# Nanobody design against a Kocuria polyketide cyclase

The starting design was a 118-residue nanobody, modelled against a polyketide cyclase from Kocuria with its CDR2 loop making most of the contact.

Target sequence: MTAQPTGRLDPAGHLVLSRTLPAPLEELWAAVTDPGRLGRWYGTWSGDPSSGRVGVLMTAEGADRPEPVLLRRCAPPRHLAVTLGTTADAWRVDLDLEDGDGTTVVRLTHRYPAAGDLDSVGPGWEYYLDRMVAAESGRDPDELDFARDYHPAMAQYYRALADELHARG

Starting nanobody: QVQLQESGGGLVQAGGSLRLSCAASGTTDNVVVTGWYRQAPGKERELVAGINFFAKRYYADSVKSRFTISRDNAKNTVYLQMNSLKPEDTAVYYCAAREWYKSEPSYWGQGTQVTVSS

Predicted complex (target, then binder):
């Protein structure tokens, strides 16, 4: 079964992706905040969160040194807002967790993505969120194949979102 | 058999700007142009700016805020906008490409000379 793109633009022009998992809210909060858990699907982090900054090592991308992540807001167990990097073009990303009927929705919001980047940014988030689902479901995230199933496979979908974003002006 | 072609180098006065281009041919789904490196005489080659498969950008501290990297996937082309150039930026600039799963480039361009006069 080939992965299908799920991202949508919200009214403000943010890219929003969601996954629903049959797990408690606190379990998924640990999946996104605990260094060992995050390291299974995204990258492991180190440093002192009370300083407002941590380093994240993105091993799935072949990274060999940590990247700075600025912690803009952390409201356990429901909301985490970060800036990925320290430059003017660094990404602002929000994670929101909502519990429901025995499930939890993890919502990722990438704020104001550049339209010209969407055909890379979108498939990238689809890949990492599917890695999260795999890790939390007892499957191996490394069985996911980025080049086969995500980019360029999803690029046309996200170019259409880029066109929509341009049309909103 | 990936081939990379740089263009846009040259001689410029300090404080000026240049725009480098790197076009790729022969690329596969697993290979993308991911950055610019430079090498000054007597020095080791160093990363200047990178752009990964997800379009996330990286910059050496010495060029932050002055240089901007961008990529046009439809043209298989990566650009480096260099503003507020300093004599210390004088070097041969190389574009590079790598496979998704590697941390090091596998493919290099021939290089383009950038010379910043004081």
């Amino acid at each position: 079964m080939t992965a299908q793109p799920t991202g949508r633009l919200d009214p403000a022009g943010h890219l929003v992706l969601s996954r629903t998992l049959p797990a408690p809210l606190e379990e998924l909060w640990a999946a996104v905040t605990d260094p060992g858990r995050l390291g299974r699907w995204y990258g492991t982090w180190s440093g002192d969160p009370s300083s407002g900054r941590v380093g994240v090592l993105m091993t799935a991308e072949g990274a060999d040194r940590p990247e700075p992540v600025l912690l803009r807001r952390c409201a356990p167990p429901r909301h985490l807002a970060v800036t990925l990097g320290t430059t003017a073009d660094a990404w602002r990303v929000d994670l929101d967790l909502e519990d429901g009927d025995g499930t939890t929705v993890v919502r990722l919001t990438h704020r104001y993505p550049a339209a010209g980047d969407l055909d890379s940014v979108g498939p990238g988030w689809e890949y990492y969120l599917d890695r999260m689902v795999a890790a939390e479901s007892g499957r191996d995230p490394d069985e996911l194949d980025f080049a086969r199933d995500y980019h360029p496979a999803m690029a046309q979908y996200y170019r259409a979102l880029a066109d929509e974003l341009h049309a909103r002006g | 058999q990936v081939q990379l072609q740089e263009s846009g180098g040259g001689l410029v006065q300090a404080g000026g700007s240049l725009r480098l281009s790197c076009a790729a041919s022969g690329t596969t789904d697993n290979v993308v142009v991911t950055g610019w490196y430079r090498q000054a005489p007597g020095k080791e080659r160093e990363l200047v700016a990178g752009i990964n498969f997800f379009a996330k950008r990286y910059y050496a501290d010495s060029v932050k805020s002055r240089f901007t990297i961008s990529r046009d996937n439809a043209k298989n082309t990566v650009y480096l906008q260099m503003n507020s150039l300093k004599p210390e930026d004088t070097a041969v600039y190389y574009c590079a490409a790598r496979e998704w799963y590697k941390s090091e480039p596998s493919y290099w361009g021939q290089g383009t000379q950038v010379t910043v006069s004081s």

Numbering runs sequentially along each chain rather than by an antibody scheme, and residues belong to the binder unless marked as the target's. Phe54 lay against target Glu61, Gly124, Tyr128 and Phe146. Lys56 formed a salt bridge with target Glu67, as did Arg57 with target Asp89 and Asp117. From CDR3, Trp100 rested on target Glu61, Tyr127 and Phe146. All structures and binding outcomes here were computed, not measured.

## Trial 1: alanine 55 to asparagine, lysine 102 to glutamine

With these changes, the nanobody was predicted to bind far less avidly, so the starting design remained the baseline, the best design so far. Ala55 had sat against target Asp117, while Lys102 only grazed target Glu61 and Gly62. The variant had no reliable pose to explain the loss.

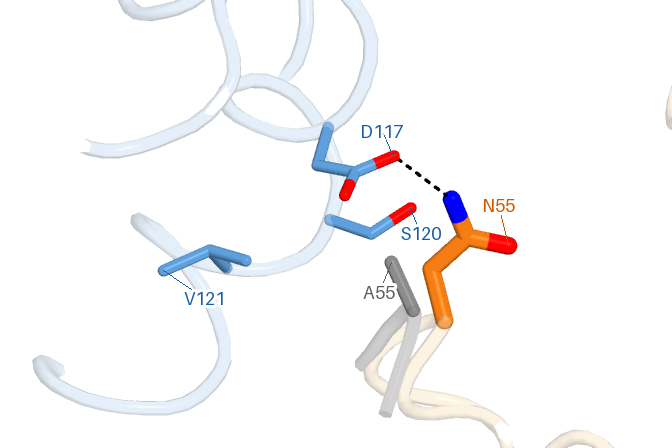
Alanine 55 to asparagine near target Asp117 and Ser120, with the old side chain gray, the new one orange and target residues blue. In every panel, a dashed line is a polar contact in that particular model; only those that persist from model to model count as bonds in the text.

## Trial 2: asparagine 30 to leucine, tyrosine 59 to tryptophan

This pair was flagged for a large predicted affinity loss and dropped. Asn30 had skimmed target Ala147, and Tyr59 had hydrogen-bonded to target Asp89. Tryptophan lacks tyrosine's hydroxyl, but without a dependable model neither change could be blamed.

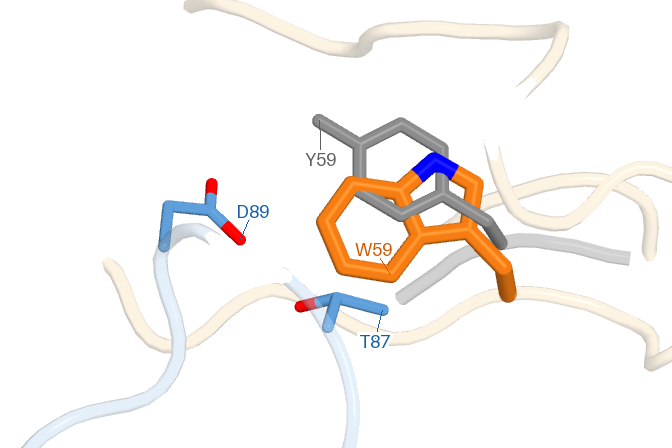
Tyrosine 59 to tryptophan near target Thr87 and Asp89.

## Trial 3: alanine 55 to leucine, tyrosine 58 to asparagine

In prediction, this variant performed far worse than the baseline and was discarded. It could not be placed with confidence. Leucine may have crowded target Asp117, or asparagine may have fallen short of target Glu67, which Tyr58 had touched and hydrogen-bonded.

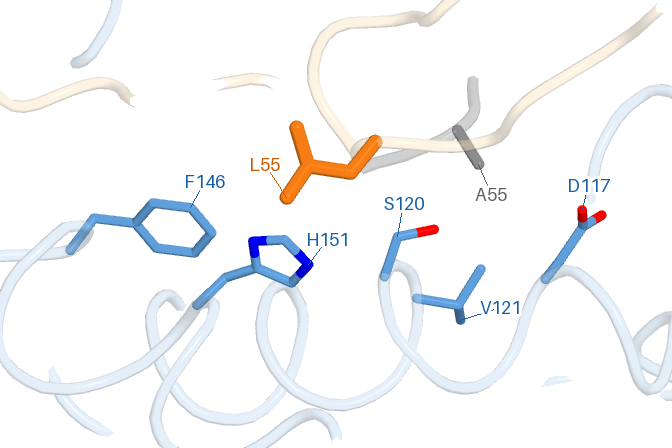
Alanine 55 to leucine near target Asp117, Ser120 and Val121.

## Trial 4: phenylalanine 54 to methionine, arginine 98 to asparagine

With these changes, the design ranked far above the baseline in predicted binding, and both were kept. Met54 nestled among target Trp91, Val121, Gly124, Trp125 and Tyr128, a largely aromatic pocket that plausibly suited a flexible, nonpolar chain. Asn98 lost arginine's hydrogen bond to the target's Glu61 backbone. Elsewhere, Phe53 reached target Tyr128 and Tyr101 engaged target Tyr127.

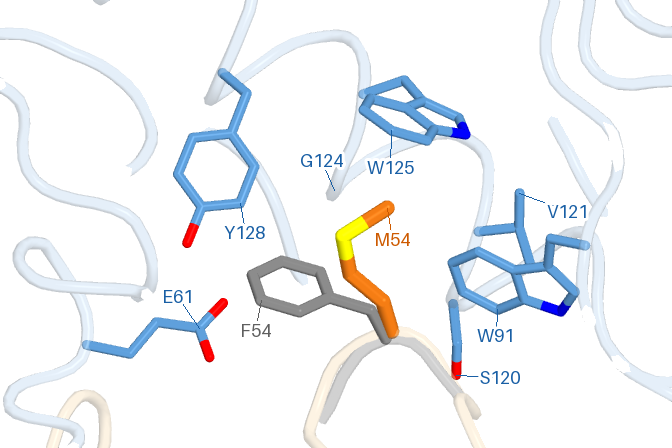
Phenylalanine 54 to methionine near target Trp91, Trp125 and Tyr128.

## Trial 5: aspartate 29 to leucine, methionine 54 to phenylalanine

Predicted binding deteriorated versus the baseline, so Asp29 and Met54 stayed. Leu29 met target Pro152, whereas aspartate had brushed target Ala147. Phe54 touched the same residues as methionine, so the contacts did not explain the drop. A rigid ring may have fitted less well, though the change at 29 could also have been responsible.

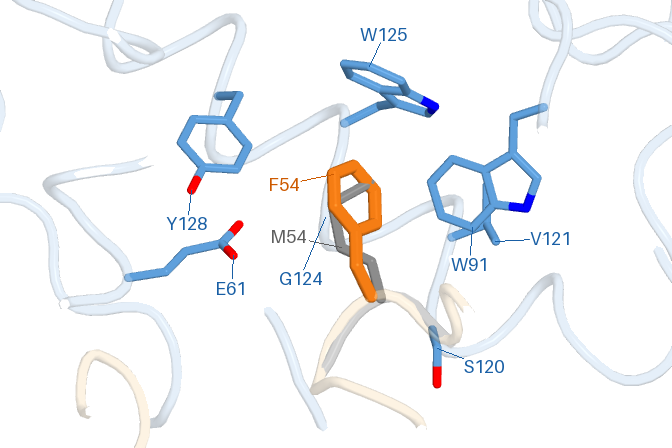
Methionine 54 to phenylalanine near target Trp91, Trp125 and Tyr128.

## Trial 6: asparagine 52 to serine, tyrosine 58 to threonine, asparagine 98 to arginine

With this trio, the nanobody was expected to bind more avidly, and it became the baseline. Ser52, like the asparagine before it, hardly touched target Glu61, which Arg98 now also grazed. Thr58 gave up tyrosine's hold on target Glu67. The gain may have been indirect: Trp100 settled against target Glu61, Asn30 bonded to the target's Ala147 backbone, and Tyr101 traded target Tyr127 for a backbone hydrogen bond with target Gly62.

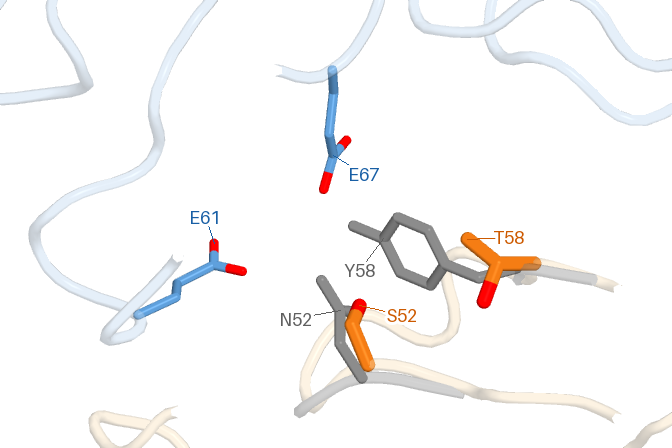
Tyrosine 58 to threonine and asparagine 52 to serine near target Glu61 and Glu67.

## Trial 7: serine 52 to alanine, serine 103 to lysine

The prediction flagged a large affinity loss, and neither change was kept. Both serines had lightly touched target Glu61, and Ser103 also target Gly62. Such slight contacts did not account for the result, and no trustworthy pose emerged.

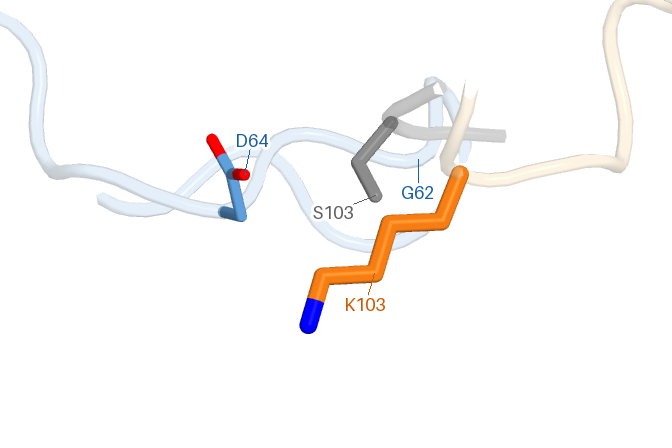
Serine 103 to lysine near target Gly62 and Asp64.

## Trial 8: phenylalanine 53 to tyrosine, tyrosine 59 to glutamine

This variant was computed to perform far worse than the baseline, which stood. Phe53 had lain against target Glu61, Tyr128 and Phe146, while Tyr59 by now scarcely reached target Asp89. An added hydroxyl may have been costly to bury, but the pose was too uncertain to tell.

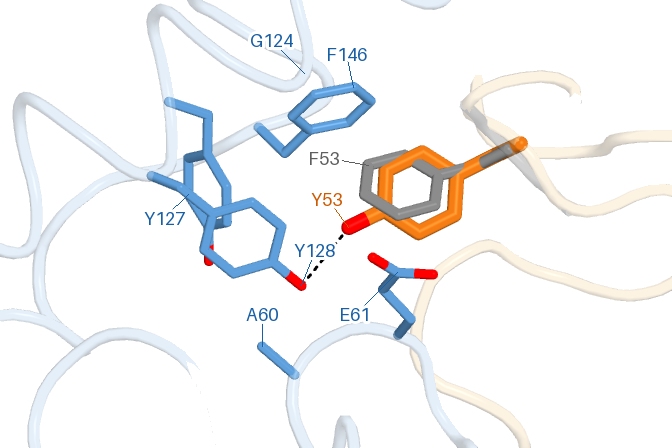
Phenylalanine 53 to tyrosine near target Glu61, Tyr128 and Phe146.

## Trial 9: phenylalanine 53 to leucine, tryptophan 100 to tyrosine

With this pair, the design ranked far below the baseline as a predicted binder and was set aside. Both positions retained target Phe146, but Leu53 lost target Glu61 and Tyr128, and Tyr100 exchanged target Glu61 and Tyr127 for target Ala147. The smaller side chains seemed unable to span the gap between the target's loop and helices.

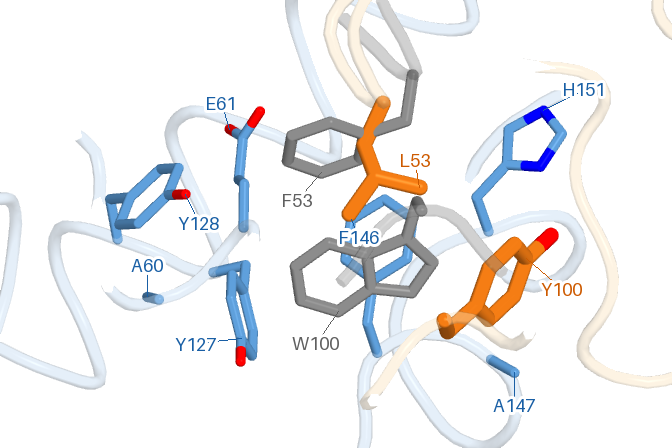
Tryptophan 100 to tyrosine and phenylalanine 53 to leucine near target Glu61, Tyr127, Tyr128 and Phe146.

## Trial 10: phenylalanine 53 to isoleucine, alanine 55 to arginine

Modelled binding deteriorated sharply, leaving the baseline in place. Isoleucine removed the ring that had met target Tyr128 and Phe146, and arginine added bulk where alanine had met target Asp117. Either could have explained the lack of a reliable pose.

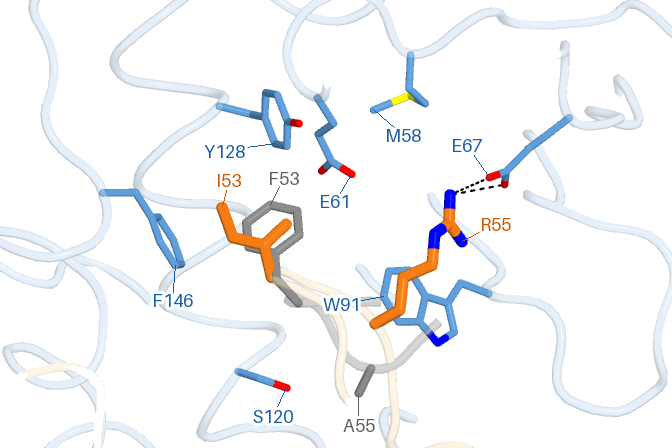
Phenylalanine 53 to isoleucine and alanine 55 to arginine near target Glu61, Trp91 and Phe146.

## Trial 11: valine 31 to isoleucine, serine 103 to threonine

With these changes, the nanobody was predicted to bind more avidly, and both were carried forward. Position 31 made no lasting target contact before or after, and Thr103 stayed peripheral, near target Gly62 and Asp64. The extra methyl groups may have adjusted the binder's loops, since Val32 gained contact with target Glu61, Phe53 with target Tyr127 and Lys64 with target Thr87. Some contacts lapsed, including that of Met54 with target Val121.

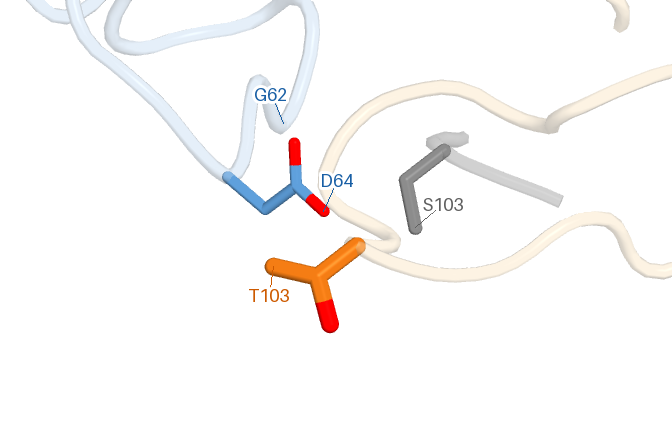
Serine 103 to threonine near target Gly62 and Asp64.

## Trial 12: aspartate 29 to tyrosine, tyrosine 101 to histidine

This pair was flagged for a large computed affinity loss and dropped. Tyr29 kept target Ala147 and added target Pro152. In the baseline, Tyr101 had hydrogen-bonded to target Ala60, Arg131 and Asp142, but His101 held only the first, probably because it was too short to reach the charged pair.

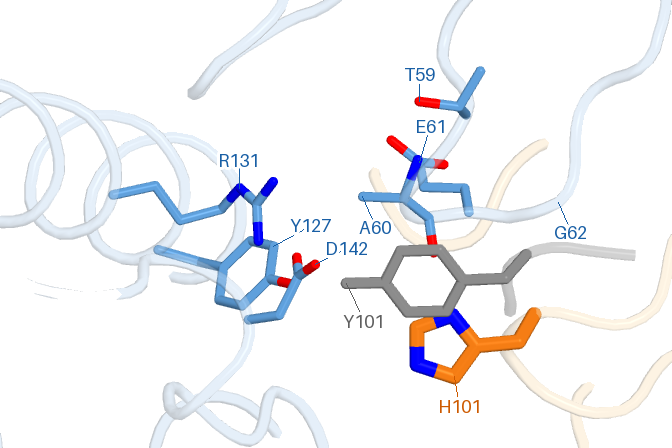
Tyrosine 101 to histidine near target Ala60, Arg131 and Asp142.

## Trial 13: valine 32 to leucine, lysine 56 to glutamine

In the model, this variant performed far worse than the baseline and was not kept. Leu32 touched target Glu61 as valine had. Gln56 stayed against target Trp91 but lost lysine's salt bridge to target Glu67 and its hydrogen bond to the target's Leu84 backbone. The missing positive charge seemed the likelier cause.

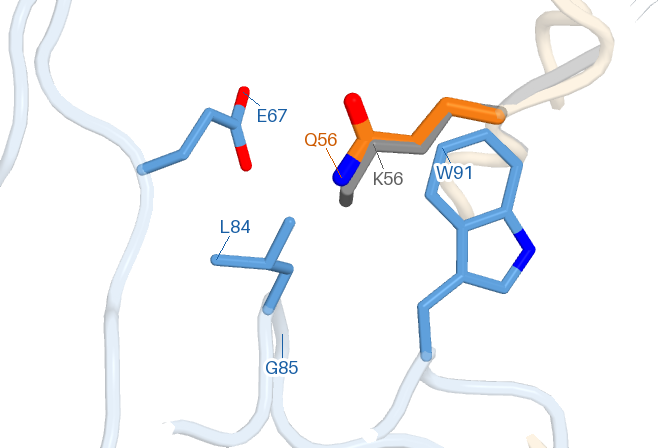
Lysine 56 to glutamine near target Glu67, Leu84 and Trp91.

## Trial 14: phenylalanine 53 to leucine, alanine 55 to valine, tyrosine 101 to leucine

With this trio, predicted binding ranked far below the baseline, which was retained. The changes removed Phe53's ring from the target's aromatic patch, enlarged the residue beside target Asp117, and took away the hydroxyl available to target Arg131 and Asp142. No dependable pose separated these effects.

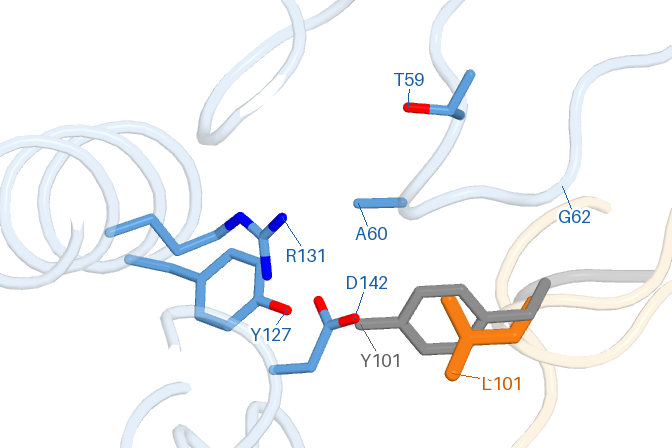
Tyrosine 101 to leucine near target Ala60, Arg131 and Asp142.

## Trial 15: phenylalanine 53 to methionine, alanine 55 to arginine

Computed binding fell steeply versus the baseline, and the pair was discarded. Methionine may have been a poor substitute for a flat ring against target Tyr127, Tyr128 and Phe146. Arginine may have been too large beside target Asp117, despite its complementary charge. The binder's placement was too uncertain to check either idea.

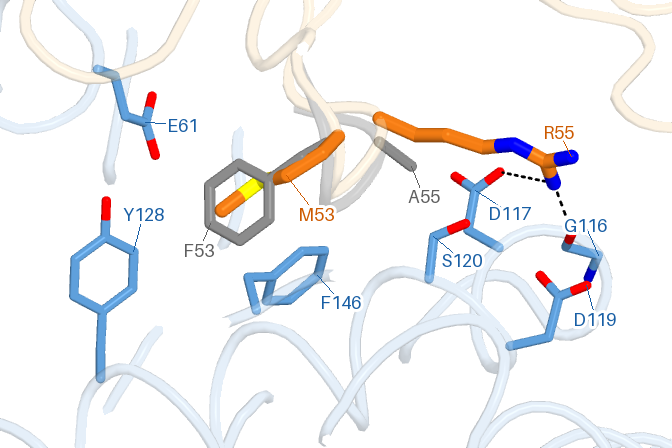
Phenylalanine 53 to methionine and alanine 55 to arginine near target Asp117, Tyr128 and Phe146.

## Trial 16: valine 32 to alanine, phenylalanine 53 to tyrosine, threonine 103 to isoleucine

With these changes, the nanobody was expected to bind far less avidly, and none was adopted. Ala32 and Ile103 kept their predecessors' contacts. Tyr53 gained hydrogen bonds to target Glu61 and Tyr128 but left target Tyr127, and Tyr101 lost its bond to target Arg131. The new bonds may not have repaid the cost of stripping water from the hydroxyl.

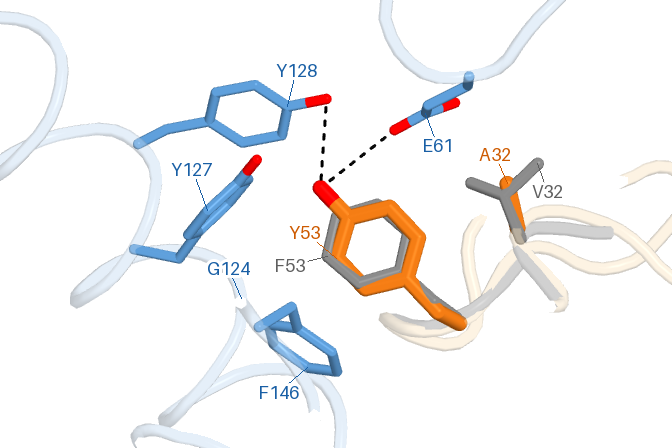
Phenylalanine 53 to tyrosine and valine 32 to alanine near target Glu61, Tyr127 and Tyr128.

## The resulting design

The best design came from trial 11 and was predicted to bind far better than the start. It carried Ile31, Ser52, Met54, Thr58 and Thr103, with position 98 restored to arginine, and its interface was modelled with confidence.

Final nanobody: QVQLQESGGGLVQAGGSLRLSCAASGTTDNIVVTGWYRQAPGKERELVAGISFMAKRTYADSVKSRFTISRDNAKNTVYLQMNSLKPEDTAVYYCAAREWYKTEPSYWGQGTQVTVSS

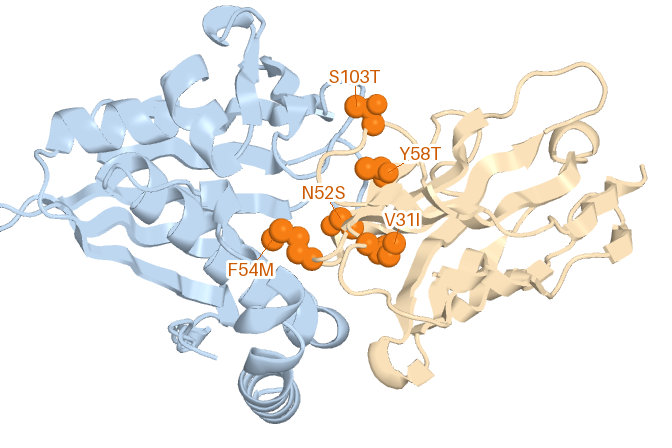
The final complex, with the target pale blue, the binder pale orange and side chains that differ from the start as orange spheres.

## What the target favored

The predictions favored a nonpolar core: flexible methionine at 54 among target Trp91, Trp125 and Tyr128, with phenylalanine at 53 and tryptophan at 100 against target Tyr127 and Phe146. Around it they favored polar anchors, namely positive Lys56 and Arg57 facing target Glu67 and Asp117, and Tyr101 reaching target Ala60, Arg131 and Asp142.

They disfavored designs that replaced Phe53, enlarged Ala55, neutralized Lys56, or shrank Trp100 or Tyr101. Every such variant also carried another change, so these cautions remained inferences, best supported at positions 53 and 55, where several different replacements all accompanied large predicted losses.